Mutational analysis of a nanobody designed against D-ribose pyranase

The target was D-ribose pyranase from Pediococcus pentosaceus, an enzyme that interconverts the ring forms of ribose. The site was a mostly helical surface with adjoining loops, where nonpolar side chains lay among charged ones.

Target sequence: MKKTKMINSDMSRVIAQMGHFDKLSIGDAGMPVPMGIEKIDLAVDNGIPSFMQVLTNVLEELEVQRIYLAEEIKTENPKMLENIKALMPETPITFMPHSDMKQDLNNCHAFVRTGEMTPYSNIILESGVVF

Starting nanobody sequence: QVQLVESGGGLVQAGGSLRLSCAASGRGFSIIQDAWFRRAPGKEREFVAAIRSIRGRKYYTDSVKGRFTISRDHAKNTVSLQMNSLRPEDTAVYYCAALVVDSANGEFYLSWGQGTRVTVSA

In silico complex, binder last:
């Protein structure tokens, strides 16, 4: 049995395949996902799993050097932004319009869909190196 | 709800040391990450150090690297900040913070202590 807290097979596989600068996205239940990328659909019901539950799980396995967030989170979901910053206090944040973020999903290895129902709860994680 | 209480602040001369402690109490939560922030007079609150609950990964702001050490005692549910080689610019109110998960509803929230004053004299 896996010894770490990430037991999901699809997330484990995608993270193991990622190199430096490769991107993984995590988002809310309503985020449109481009046809050309893998969607790892974890959503069960409203709020299950939450965005923060999935993010904290992914950060146990993925070295992250930069994150990308929608500008709109600052005004429309300040609590989520506060929680992300608390979890990742050293990680540089690049903000972009939500419309640009939707386009940038095309550059991600996968999109992990959560049951999160709060607005603009979407993140792009850029992989760093452990050496 | 989690309750956080800081201790160990005080007055110290430049080059000296202080150890801050933060005790977490209450029921119905799990701590994801503990952190220290500080607010100097006339400035905004800034990140100082953090420690992840799982595997204990540590994070520091650049100005304190090599001088400050964060640590956790899981048995006592306390987090500490050892501050060595203190400088006058380290003068601030230091706040303990915890990113926690409510056990009943799974909600993440950031909780804050009341702060402890550290004054470093020249």

All structures and binding effects described here were computed, not measured. Numbering is sequential along each chain and follows no antibody scheme. In the starting model, the binder's CDR2 loop faced target Lys5, Glu60 and Glu63, while CDR3 lay against target Met52, Gln53 and the helix spanning Lys79 to Leu87.

In trial 1, under Ile54→Ser + Phe108→Trp + Tyr109→Phe, predicted affinity moved upward, and the variant became the running best. In CDR2, Ile54 had rested against target Lys5 and Glu60, whereas serine hydrogen-bonded to Glu60. In CDR3, Trp108 kept the phenylalanine's contacts with target Met52 and Gln53 and its backbone hydrogen bond to Asn83, and the larger ring also reached Thr56. Binder residue 109 only grazed target Lys79 and Asn83 in either form. A polar partner for Glu60 and broader aromatic packing may both have helped, but their effects were not separated.

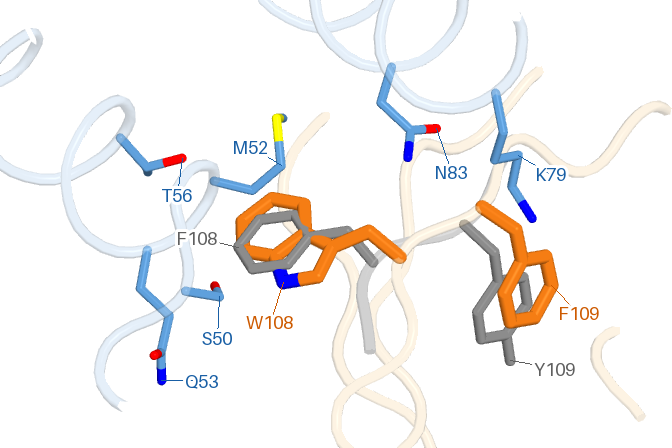
Phe108→Trp + Tyr109→Phe, with old side chains in gray, new ones in orange, and target residues including Met52, Gln53, Thr56 and Asn83 in blue. Throughout, dashed lines are the polar contacts of just the one model drawn; the text follows the consensus of the predictions, so the two can differ.

In trial 2, Leu110→Val appeared beneficial to modelled binding and was carried forward. Both side chains at this CDR3 position lay against target Glu82 and Ala86, so the shorter valine may simply have fitted the helix better. The gain came despite losses elsewhere, including a backbone hydrogen bond between binder Tyr60 and target Glu90.

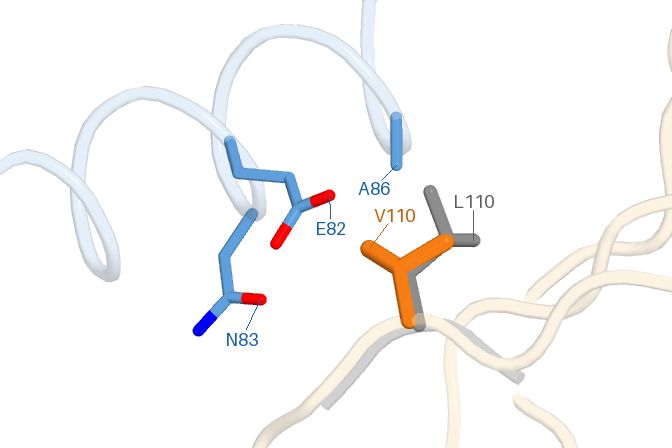
Leu110→Val beside target Glu82, Asn83 and Ala86.

Carrying Arg55→Ser in trial 3, the binder was predicted to attach with about equal firmness, and the running best was unchanged. The CDR2 arginine had formed a salt bridge with target Glu60, while serine found no lasting partner. The bridge may have been dispensable because binder Arg52 and Ser54 also engaged Glu60.

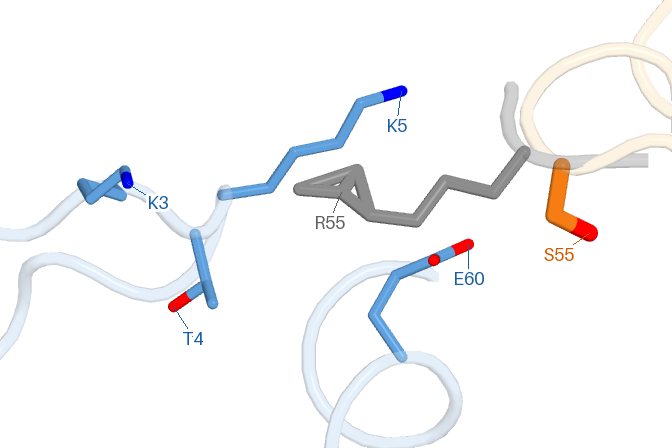
Arg55→Ser with target Lys3, Thr4, Lys5 and Glu60.

In trial 4, Ser54→Asn + Glu107→Ser + Phe109→Gln appeared to have essentially no effect on computed binding and was not adopted. Asn54 kept the hydrogen bond to target Glu60 and added contact with Lys5. In CDR3, Ser107 gave up the salt bridge to target Lys79, and Gln109 stayed peripheral. New backbone hydrogen bonds, including one between binder Trp108 and target Lys79, may have offset the loss.

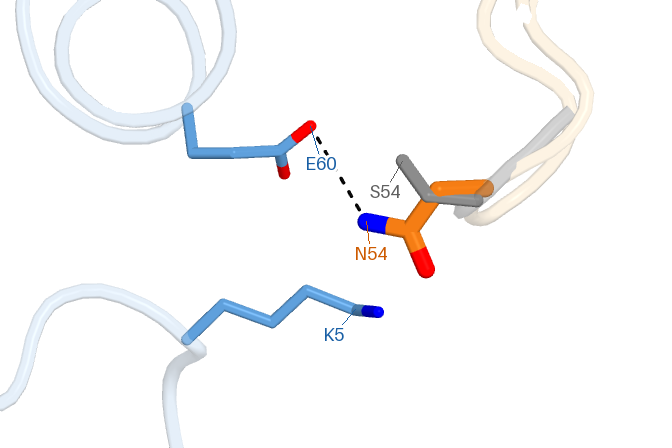
Ser54→Asn beside target Lys5 and Glu60.

In the Asp102→Asn + Phe109→Tyr + Val110→Leu variant of trial 5, the predicted interaction was weakened, and the running best stood. CDR3 residue 102 had no stable target contact before or after, and residues 109 and 110 kept their neighbours, although binder Arg55 lost its salt bridge to target Glu60. Given trial 2, the return of leucine was a likely contributor.

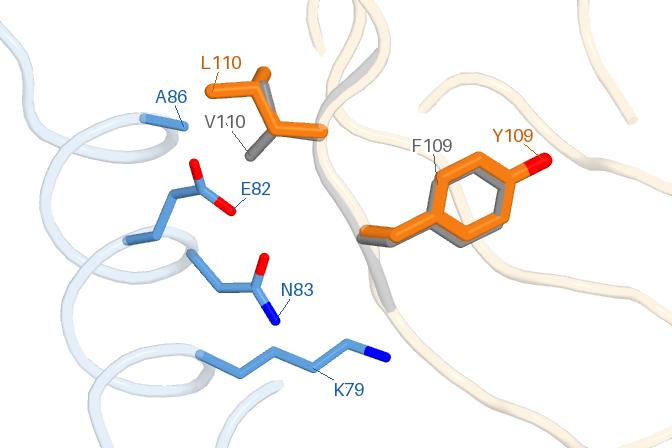
Val110→Leu + Phe109→Tyr with target Lys79, Glu82, Asn83 and Ala86.

After Ser54→Trp + Tyr59→Asn + Trp108→Asn in trial 6, the binder showed a large loss in predicted affinity and was discarded. It could not be placed reliably on the target, so its new contacts were unknown. The mutations replaced the serine bonded to target Glu60, a CDR2 tyrosine that brushed Glu90, and the ring covering Met52, Gln53 and Thr56. Lost packing at binder position 108 and crowding at 54 were both plausible causes.

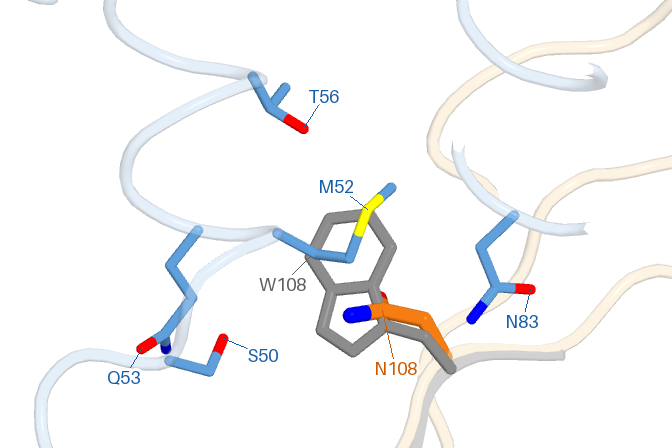
Trp108→Asn with target residues including Met52, Gln53, Thr56 and Asn83.

In trial 7, under Arg52→Gln + Arg55→Asp + Trp108→Gln, computed affinity moved sharply downward, and the mutations were dropped. No dependable binding arrangement emerged. Both CDR2 arginines had paired with target Glu60, which an aspartate would be expected to repel, and glutamine lacked the broad ring of binder Trp108. Either the charge change or the lost ring could have been responsible.

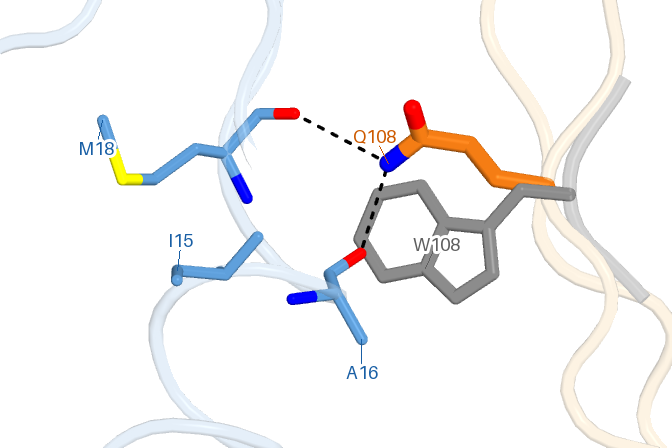
Trp108→Gln, with the old binder superimposed on the new pose and target Ile15, Ala16 and Met18 drawn.

In trial 8, Arg52→Tyr + Glu107→Trp + Val110→Asn appeared highly detrimental to predicted binding and was rejected. The binder's placement was again uncertain. The mutations removed salt-bridge partners for target Glu60 and Lys79 and put a polar amide where valine had met Glu82 and Ala86. No single cause was isolated, but binder Trp108 was evidently not enough to hold the modelled complex together.

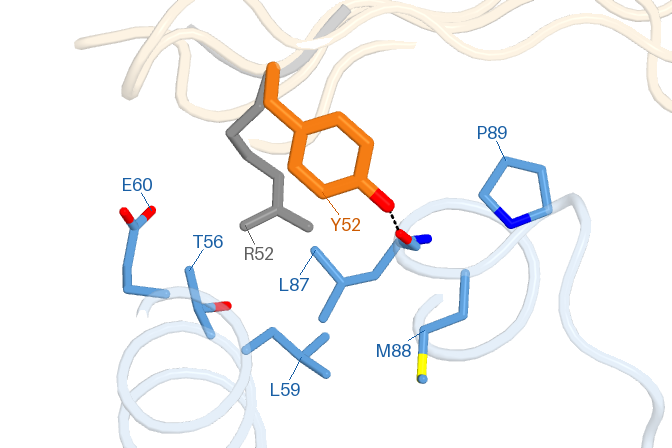
Arg52→Tyr with target residues including Thr56, Leu59, Glu60 and Leu87.

Carrying Ser54→His + Glu107→Tyr + Phe109→Leu in trial 9, the binder was expected to attach about as firmly as the running best, which was retained. His54 lay against target Lys5 and Glu60 in place of the hydrogen bond, Tyr107 only skimmed target Lys79, and Leu109 remained marginal. The salt bridges from binder residues 55 and 107 both disappeared, suggesting that neither was essential.

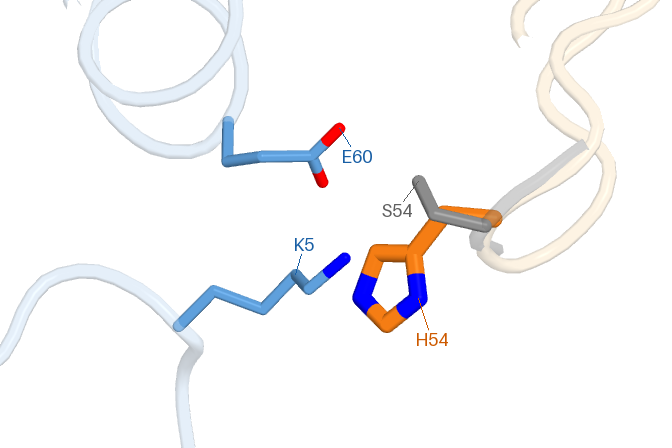
Ser54→His beside target Lys5 and Glu60.

In trial 10, Gln33→Ile appeared to have no appreciable effect on modelled binding and was not kept. The CDR1 glutamine had hydrogen-bonded to the backbone of target Ala86 and Leu87, whereas isoleucine leaned on Pro89. Binder Leu99 and Val110 lost contact with target Ala86, while the hydrogen bond between binder Tyr60 and target Glu90 returned. These changes seemed roughly to cancel.

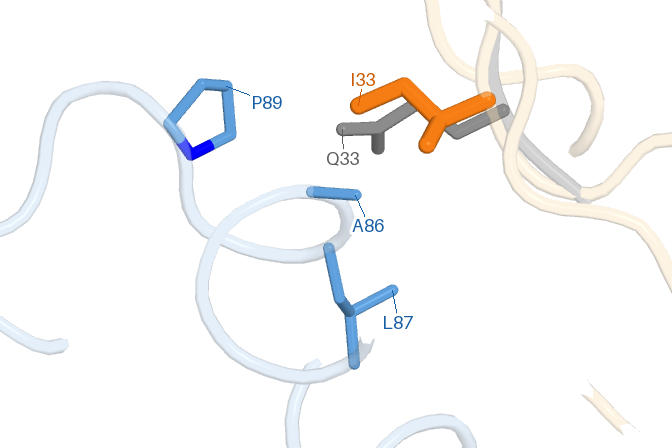
Gln33→Ile with target Ala86, Leu87 and Pro89.

In the Ser30→Ile + Asp34→Thr + Ser103→Thr variant of trial 11, the predicted interaction was slightly strengthened, making this the running best. Positions 30 and 34 in CDR1 and 103 in CDR3 made no persistent contact with the target in either form, so the contacts did not explain the small gain.

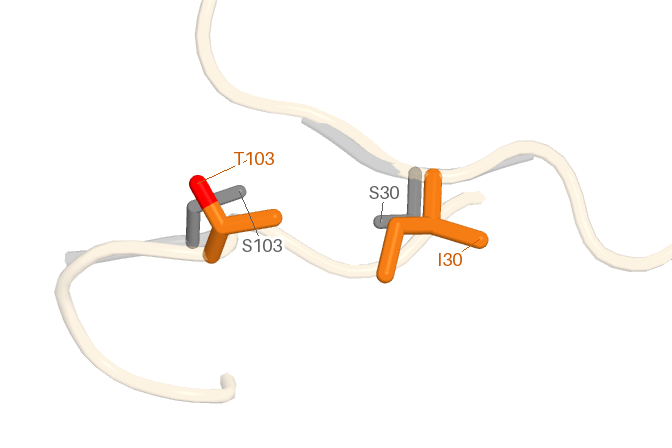
Ser30→Ile + Ser103→Thr, with no target residue near enough to be drawn.

After Ile32→Leu + Glu107→Ser + Trp108→Ile in trial 12, the binder showed a steep loss in computed affinity and was set aside. Its position on the target was unresolved. Ile32 in CDR1 had only brushed target Thr56 and Leu87, and Glu107→Ser had been tolerated in trial 4. Removal of the tryptophan ring from target Met52, Gln53 and Thr56 was therefore the likeliest cause, although it was not tested alone.

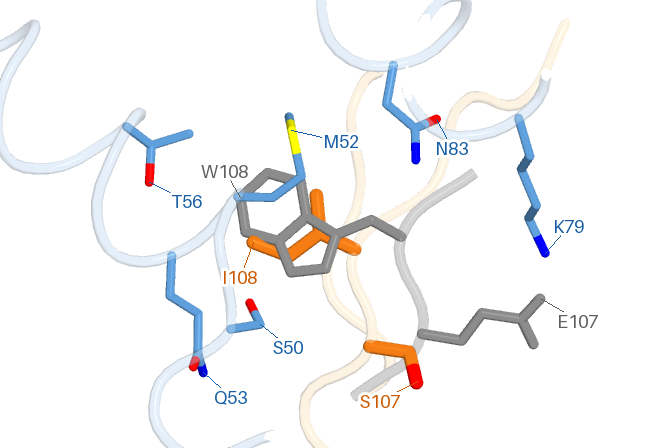
Trp108→Ile + Glu107→Ser with target residues including Met52, Gln53, Thr56 and Lys79.

In trial 13, under Arg52→Thr + Trp108→Tyr + Val110→Leu, predicted affinity moved far downward, leaving the running best in place. Binder Thr52 offered nothing in place of the salt bridge to target Glu60. Tyr108 still met target Met52, Gln53 and Asn83 but missed Thr56, and Leu110 touched target Glu82 but no longer Ala86. Binder Trp112 also lost its hydrogen bond to target Glu82. The decline probably reflected several of these losses together.

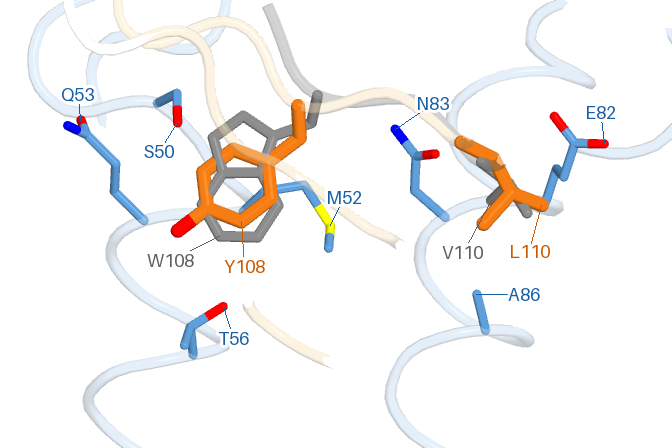
Trp108→Tyr + Val110→Leu with target residues including Met52, Gln53, Thr56, Glu82 and Ala86.

In trial 14, Ser54→Ile + Phe109→Tyr + Val110→Leu appeared strongly detrimental to computed binding and was not adopted. Ile54 contacted target Lys5 but lost the hydrogen bond to Glu60, while binder residues 109 and 110 kept their neighbours. The salt bridges from binder Arg55 and Glu107 also vanished, although that had been tolerated in trial 9. The drop exceeded that of trial 5, which shared the mutations at 109 and 110, suggesting an added cost from nonpolar isoleucine beside charged target residues.

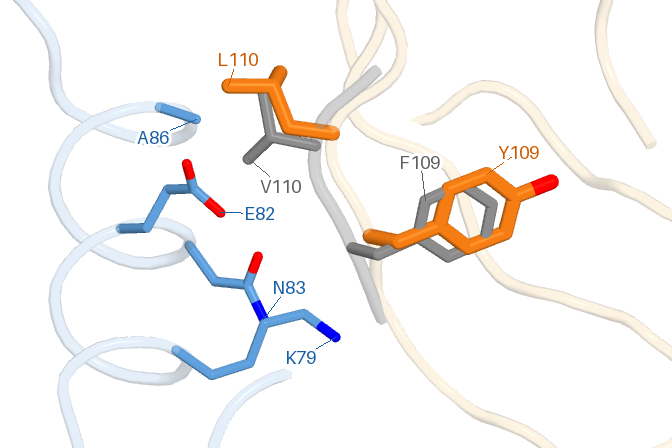
Val110→Leu + Phe109→Tyr beside target Lys79, Glu82, Asn83 and Ala86.

The best design overall came from trial 11 and was predicted to bind far better than the start, with a confidently modelled interface. It carried Ser30→Ile + Asp34→Thr + Ile54→Ser + Ser103→Thr + Phe108→Trp + Tyr109→Phe + Leu110→Val.

Final nanobody sequence: QVQLVESGGGLVQAGGSLRLSCAASGRGFIIIQTAWFRRAPGKEREFVAAIRSSRGRKYYTDSVKGRFTISRDHAKNTVSLQMNSLRPEDTAVYYCAALVVDTANGEWFVSWGQGTRVTVSA

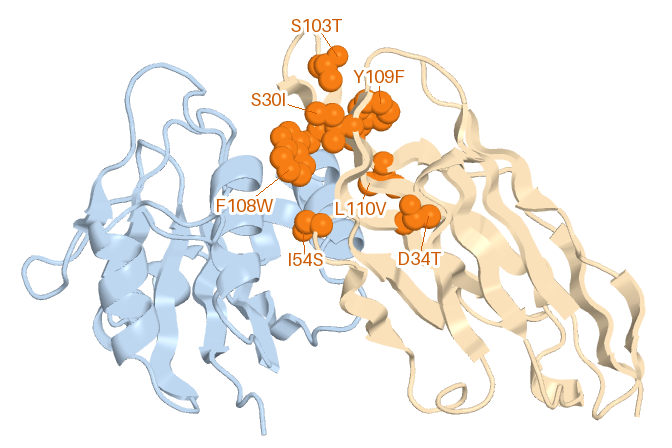
The final complex, with the target in pale blue, the binder in pale orange and side chains that differ from the start as orange spheres.

The predictions favored a binder with tryptophan at 108, spread across target Met52, Gln53 and Thr56, and a compact valine at 110 against target Glu82 and Ala86. Facing acidic target Glu60, they favored arginine at binder position 52 and a modestly sized polar residue at 54, such as serine, asparagine or histidine. Every variant that replaced Arg52 or Trp108 fared far worse, though always with other mutations present. Binder positions 33, 55, 107 and 109 accepted some substitution, while the contacts of binder Arg57 with target Glu63 and of framework Phe37 and Phe47 with target Pro89 went untested. The predictions argued against a smaller side chain at 108, loss of the positive charge at 52, leucine at 110 and, more tentatively, isoleucine or tryptophan at 54.